# Designing a minibinder against a family 18 glycosyl hydrolase

How can a small protein cover a surface that mixes oily side chains, charged residues and exposed backbone? Burying the oily parts is favorable, but polar groups stripped of water need new hydrogen-bond partners. A 67-residue minibinder faces this problem on its target, a glycosyl hydrolase family 18 protein from Bacillus haynesii. All structures and outcomes here are computed predictions, with no binding measured.

Target sequence: MNWIKSSLAYAVKTIKADKVIMGVPSYGNDWDLTSRKNSKLRQWNDIQALKKKVKAKPVYDKRSGSMRFSYTDQHQHRHVVWYEDEKTIAAKSRLAMRYKIAGVSVYSMGHESAAFWQAVRKGIK

Starting binder: SILAAIRRVLARNGADEADVVIDTSRATPEAQYHVFLDRRGRVRSIIASSDPRSTLRVRDGEYYVVN

Structure prediction before any mutation:
């Protein structure tokens, strides 16, 4: 969370607050720790399905304000997935409102559920 | 389809398409879409872009996106 707070604080100090928008991701990053290749982007609905499939035990990371879980794939590769859930999305949207900026920009559309949008609006209100 | 996805986002947010800037001019098969919501939770724009950090255009100008 501190990274986002620092970036917002800097932006509203140097740019009119009503011209600043906070990015809110509807995606996560899947890191293959065994192969150590670039992360694979996973969309909101894909992450929900993956969590169920691997019986994930998600952990909240206080520093980033995001969720993570680990799993081992069918090739015995270890993975960590960094993502947002309903609570972390709402918290990030609320943080944006605290800085009195113009709003939030969701990237990206098309792969999220109604629960995602409800979480965004809950944070704004 | 992209039109179906746009309609779904508008419906889920109680938005009227007439009040939303929809810009698909830069759409490509790989393009993703930014959805801007203002401080009141209103959808103001849906814009095709390949970069989550790009400057966004909305009804009253361009905005700086912090990620």
């Amino acid at each position: 969370m501190n990274w986002i707070k620092s970036s917002l604080a800097y932006a509203v100090k140097t740019i009119k607050a009503d011209k600043v928008i906070m990015g809110v991701p509807s995606y996560g990053n899947d890191w293959d720790l065994t192969s150590r290749k670039n992360s694979k982007l996973r969309q909101w609905n894909d992450i929900q399905a993956l969590k169920k499939k691997v019986k994930a035990k998600p952990v909240y990371d206080k520093r980033s304000g995001s969720m993570r879980f680990s799993y081992t794939d069918q090739h015995q590769h270890r993975h960590v997935v960094w993502y947002e859930d309903e609570k972390t999305i709402a918290a990030k949207s609320r943080l944006a409102m605290r800085y009195k900026i113009a709003g939030v920009s969701v990237y990206s559309m098309g792969h999220e559920s109604a629960a995602f949008w409800q979480a965004v609006r809950k944070g704004i209100k | 389809s992209i039109l179906a996805a746009i309609r779904r986002v508008l419906a889920r947010n109680g938005a009227d398409e007439a009040d939303v800037v929809i810009d698909t001019s830069r759409a490509t098969p790989e393009a993703q879409y930014h959805v801007f919501l203002d401080r009141r939770g209103r959808v103001r724009s849906i814009i095709a872009s390949s970069d989550p950090r790009s400057t966004l255009r909305v009804r009253d100008g361009e905005y700086y996106v912090v990620n």

Each variant is compared with the parent sequence, the best design up to that point. Substitutions always refer to the binder.

## The first helix and second strand

Q: Does R12S+N13D make this binder stickier to the target?

A: No, it is predicted to be far less sticky. Binder Arg12 hydrogen-bonds to the target's Glu112 backbone and lies against Ser113, Ala114 and Trp117, a ring that binder Asn13 also touches. Ser12 and Asp13 reach only target Arg121, so uncovering that patch probably explains the drop.

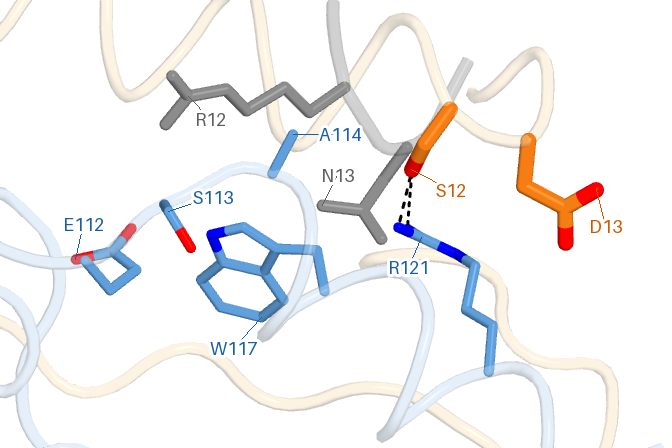
R12S+N13D near target Glu112, Trp117 and Arg121, with old side chains gray, new ones orange and target residues blue. Only one of the repeated predictions is pictured each time, with dashes for its possible hydrogen bonds; the text counts only contacts that most of the models share.

Q: Is binding impaired by H34I+V35W?

A: Yes, predicted binding is badly impaired. In the parent sequence, His34 hydrogen-bonds to target Ser105, while Val35 nestles against target Met109 and Trp117. The variant cannot be placed reliably. Tryptophan may be too large for valine's space, but neither substitution is tested alone.

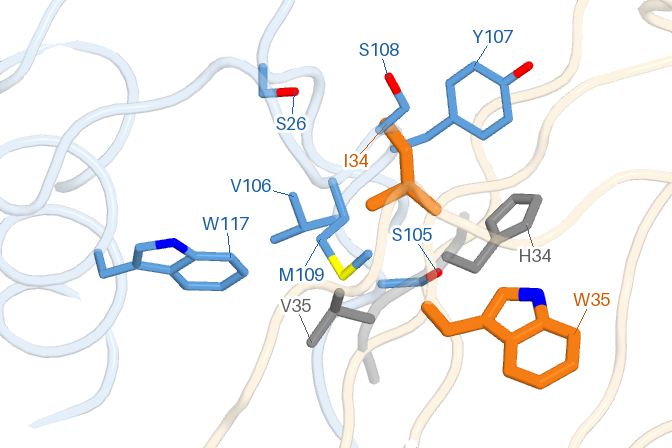
H34I+V35W overlaid on the parent pose, near target Ser105, Tyr107, Met109 and Trp117.

Q: Does the Y33L+L56Y variant show enhanced affinity over the parent sequence?

A: No, modelled affinity is comparable, and the parent stays. Binder position 33 trades contact with target Met109 for packing and a backbone hydrogen bond with Ser108. Binder Leu56 grazes target Ile21 and Ser105, whereas Tyr56 finds no lasting partner. Gains and losses may cancel.

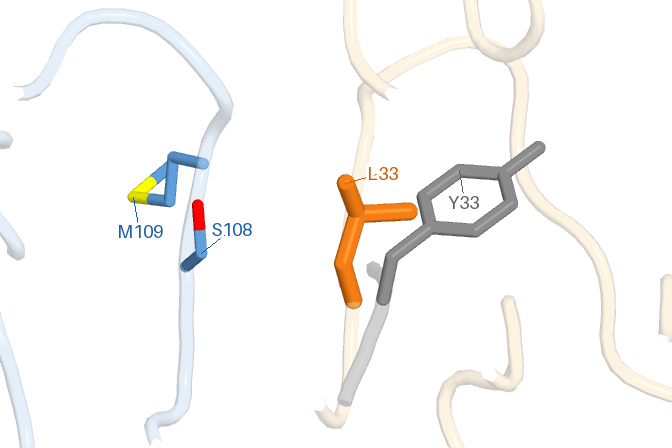
Y33L beside target Ser108 and Met109.

## The pairing strands and nearby loops

Q: Is it fair to say that V35K+R39I+D51N+Y64L outperforms the parent sequence?

A: No, it is predicted to underperform by a wide margin, with no dependable bound arrangement. In the parent, Arg39 rests on target Met97, Ile101 and Ala102, Tyr64 on target Ile15, and Asp51 hardly reaches the target. Burying a lysine charge at Val35's oily site is one plausible cause among several.

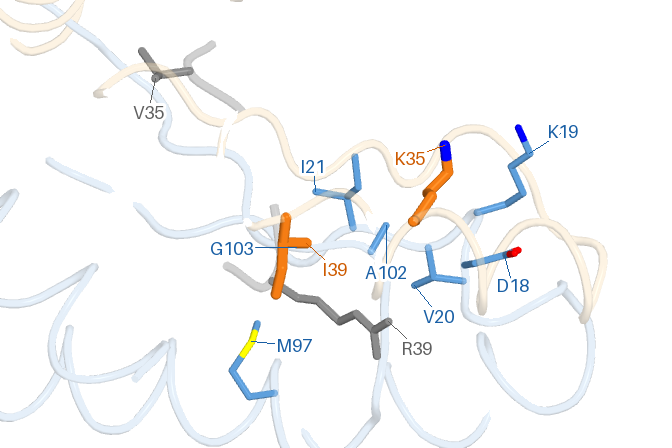
R39I and V35K overlaid on the parent pose, with target residues including Ile21, Met97 and Ala102.

Q: Should I worry about what V35E+L37A+S49I+Y63R does to binding?

A: Yes, binding is predicted to worsen greatly. The substitutions put charge at binder positions 35 and 63, shorten Leu37 where it meets target Val104, and enlarge the peripheral Ser49. Lost hydrophobic packing is a reasonable guess, but the variant's placement is too uncertain to show new contacts.

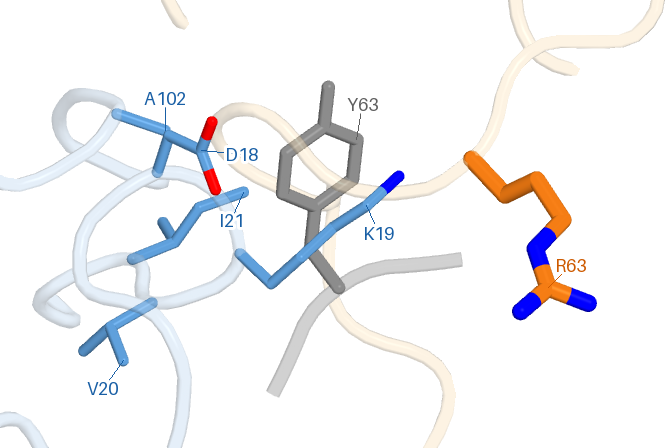
Y63R overlaid on the parent pose, near target Lys19, Ile21 and Ala102.

Q: Could you say whether the binder attaches better after Y63R alone?

A: It is expected to attach far less well. Binder Tyr63 lies across target Lys19, Ile21 and Ala102, and arginine keeps only the first two. A flat, neutral ring probably suits this spot better than a positive charge beside a lysine.

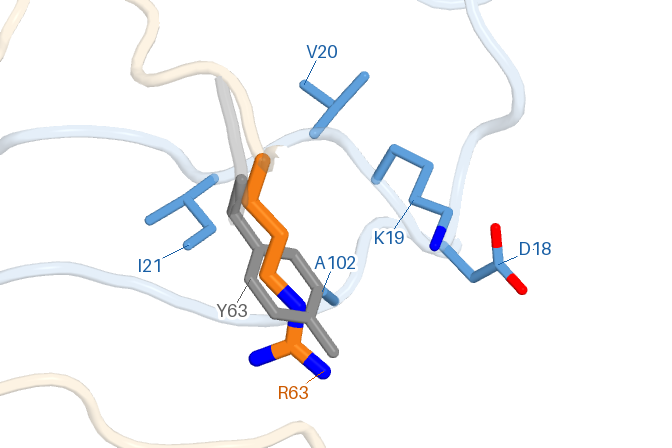
Y63R beside target Lys19, Ile21 and Ala102.

## The helix face and sheet contacts

Q: Does R12V+Y33F+R39E+E62Q make the binder stickier?

A: No, the prediction is much less sticky. Binder Val12 retains target Ala114 and Trp117 but loses arginine's hydrogen bonds. Binder Glu39 keeps the backbone bond to target Ala102 while giving up Arg39's packing. These losses may outweigh Phe33's new backbone bond to target Ser108; binder position 62 stays marginal.

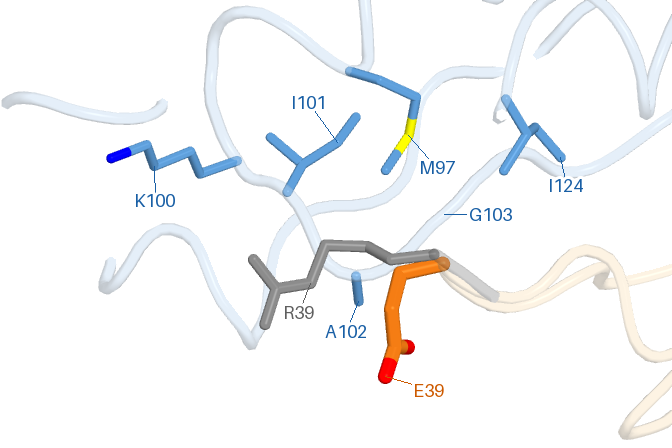
R39E near target Met97, Lys100, Ile101 and Ala102.

Q: Is binding impaired by R8I+D38L?

A: Yes, computed binding is severely impaired, and no trustworthy placement emerges. Binder Arg8 only brushes target Gly110, and binder Asp38 only skims target Ala102, Gly103 and Ile124. Such light contacts do not explain the result.

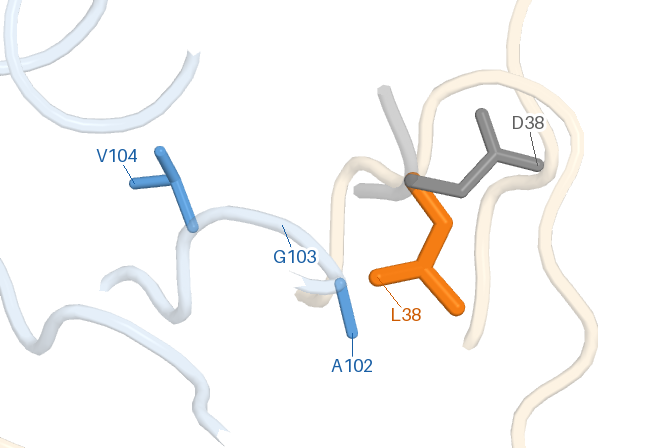
D38L near target Ala102, Gly103 and Val104.

Q: Does the N13F variant show enhanced affinity over the parent sequence?

A: No, predicted affinity is diminished. Phenylalanine touches target Trp117 and Arg121 but cannot make asparagine's side-chain hydrogen bond to Arg121. Binder Val9 and Arg12 also lose contacts, suggesting that the bulky ring disturbs how the helix sits.

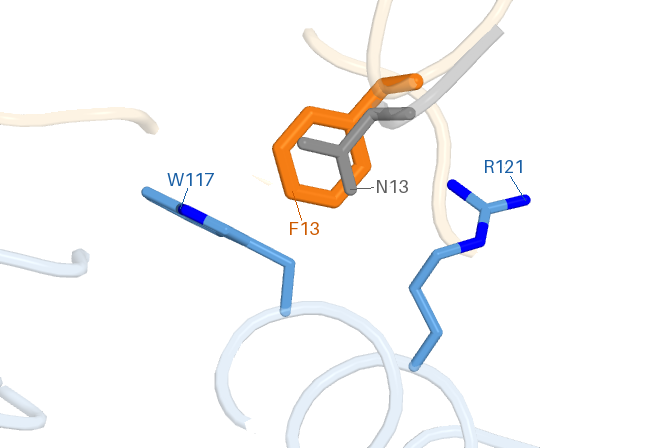
N13F beside target Trp117 and Arg121.

Q: Is it accurate to say that V9W+V35M+D60Y+Y63M outperforms the parent sequence?

A: No, it falls far short in the prediction, and its contacts cannot be trusted. Binder Val9 and Val35 both face target Met109 and Trp117, so enlarging both may overcrowd that patch. The variant also removes the Tyr63 ring and replaces Asp60, whose backbone bonds to target Lys19.

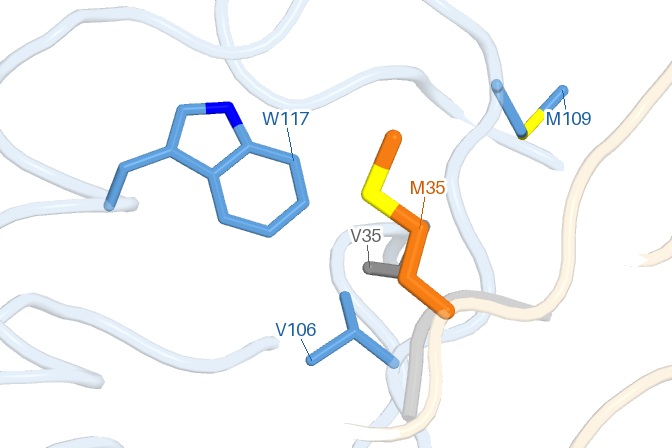
V35M near target Val106, Met109 and Trp117.

Q: Should I worry about what R12L+L56F does to binding?

A: No, binding is predicted to improve, and this becomes the parent sequence. Binder Leu12 keeps nonpolar contact with target Ala114 and Trp117, while binder Arg8 takes over the bond to the target's Glu112 backbone. On the fourth strand, Phe56 settles against target Ile21 and Ser105, which leucine scarcely reaches. Either substitution could supply the gain.

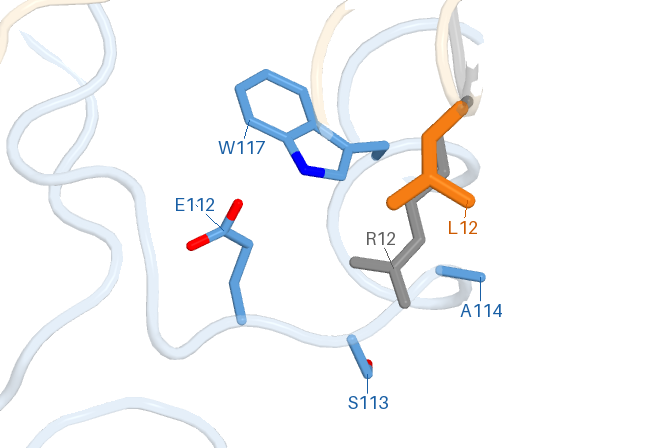
R12L near target Glu112, Ser113, Ala114 and Trp117.

Q: Could you tell me whether the binder attaches better after F36R+R40M+P52Y+V66A?

A: It is modelled as attaching far less well, with no clear docking position. Binder Phe36 normally meets target Ile21, Ala102 and Gly103, and binder Val66 meets target Ser7 and Leu8. Charging one and trimming the other may spoil that packing. Replacing Pro52, against target Tyr107, or the outlying Arg40 could also contribute.

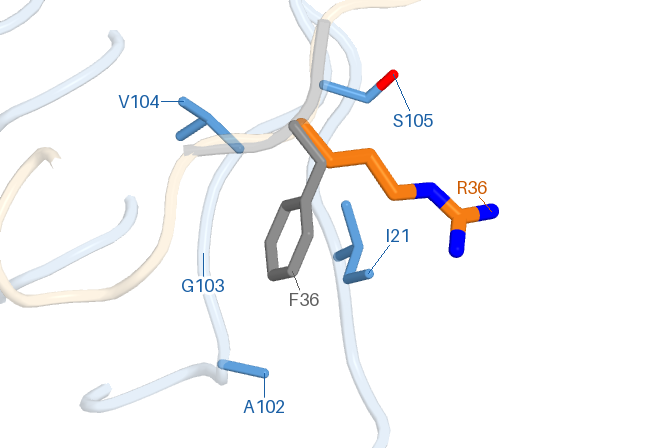
F36R near target Ile21, Ala102 and Gly103.

## The second strand and the interface margins

Q: Does V9I+V21D+E30D+Y33L make the binder stickier?

A: Yes, it is predicted to be stickier, and all four substitutions carry forward. Binder Ile9 keeps target Trp117, and Leu33 pairs with the backbone of target Ser108, while both positions release target Met109. Binder positions 21 and 30 have no stable contact before or after. Elsewhere, binder Leu37 gains target Val120 and binder Asn67 bonds to target Tyr107. A small repositioning may help, but no single substitution can be credited.

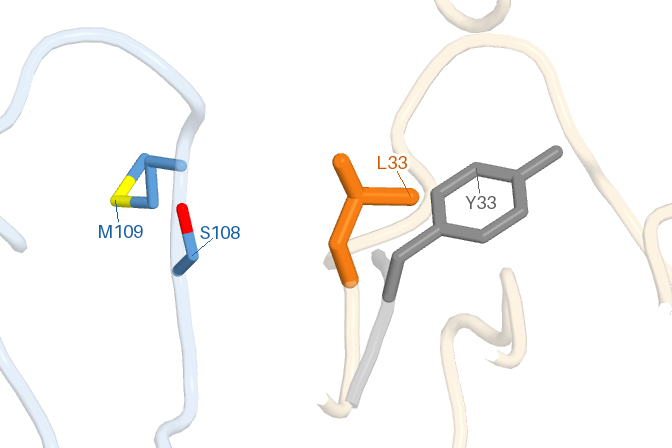
Y33L beside target Ser108 and Met109.

Q: Is binding impaired by A5L+H34F?

A: No, predicted binding is preserved at about the same level, so the parent sequence stays. Binder Leu5 reaches target Gly110 and His111, where alanine merely grazes Gly110. Phe34, like histidine, sets a ring against target Tyr107. The added contact brings no evident benefit.

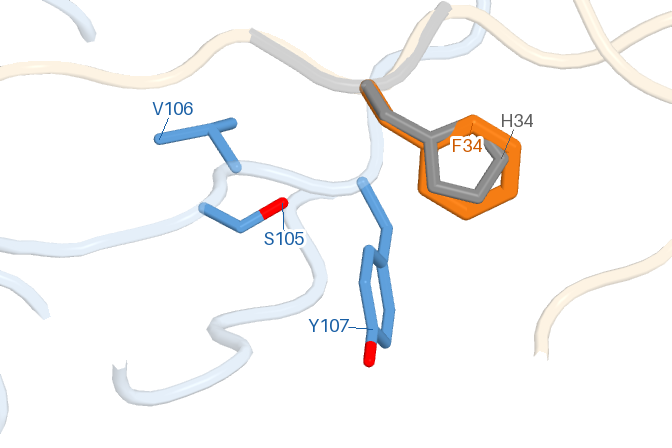
H34F near target Ser105, Val106 and Tyr107.

Q: Does the S45G variant show enhanced affinity over the parent sequence?

A: Yes, computed affinity is enhanced, making this the new parent. Neither residue at this third-strand position holds a target contact. Binder Leu37 shifts from target Val120 to Trp117, and binder Phe36 leaves target Ala102. Glycine may let the sheet settle differently, though direct contacts offer no explanation.

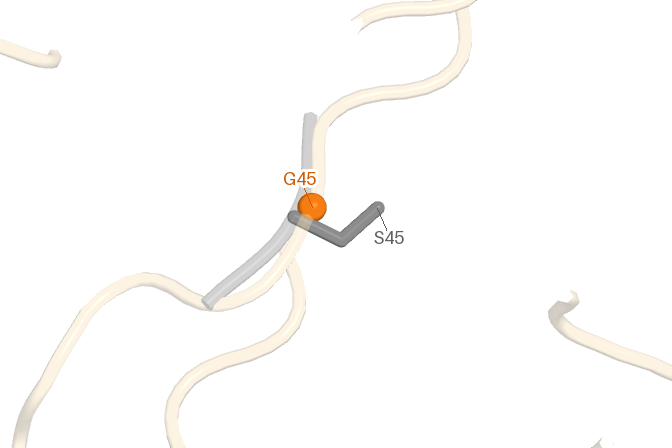
S45G, with no target residue close enough to be drawn.

Q: Is it fair to say that L33S+R39G+R40E+D60S outperforms the parent sequence?

A: No, it is predicted to underperform and is set aside. Binder Ser33 and Gly39 retain their backbone pairing, and positions 40 and 60 remain peripheral. However, glycine lacks Arg39's bond to the target's Lys100 backbone and its packing against Ile101 and Ala102, a plausible source of the decline.

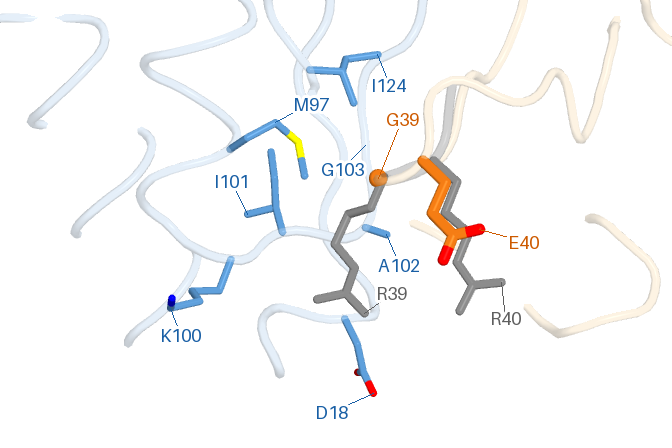
R39G and R40E near target Lys100, Ile101, Ala102 and Ile124.

## The whole interface

The best design combines V9I+R12L+V21D+E30D+Y33L+S45G+L56F. It ranks far above the start in predicted binding, with a confidently modelled interface.

Final binder: SILAAIRRILALNGADEADVDIDTSRATPDAQLHVFLDRRGRVRGIIASSDPRSTFRVRDGEYYVVN

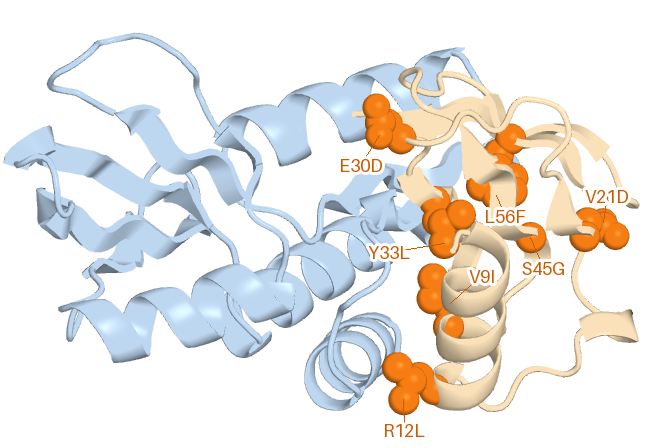
The final complex, with the target pale blue, the binder pale orange and side chains that differ from the start as orange spheres.

The predictions favor a binder built on backbone pairing. Binder residues 33, 35, 37 and 39 bond to target Ser108, Val106, Val104 and Ala102, while binder residues 64 and 66 pair along target Lys19, Ile21 and Gly23.

Around target Trp117, they favor moderately sized aliphatic side chains at binder positions 9, 12, 35 and 37, with Asn13 supplying a hydrogen bond to target Arg121. Around target Ile21, they favor aromatic rings at binder positions 36, 56 and 63, most clearly Tyr63. Binder Arg39 offers both a long packing surface and a polar tip, and glycine is preferred over serine at 45.

The clearest substitutions to avoid are arginine at binder position 63 and phenylalanine at 13, each of which lowers predicted binding alone. Adding bulk or charge at 35 and replacing Arg39 also look unfavorable, although that evidence comes only from combined substitutions.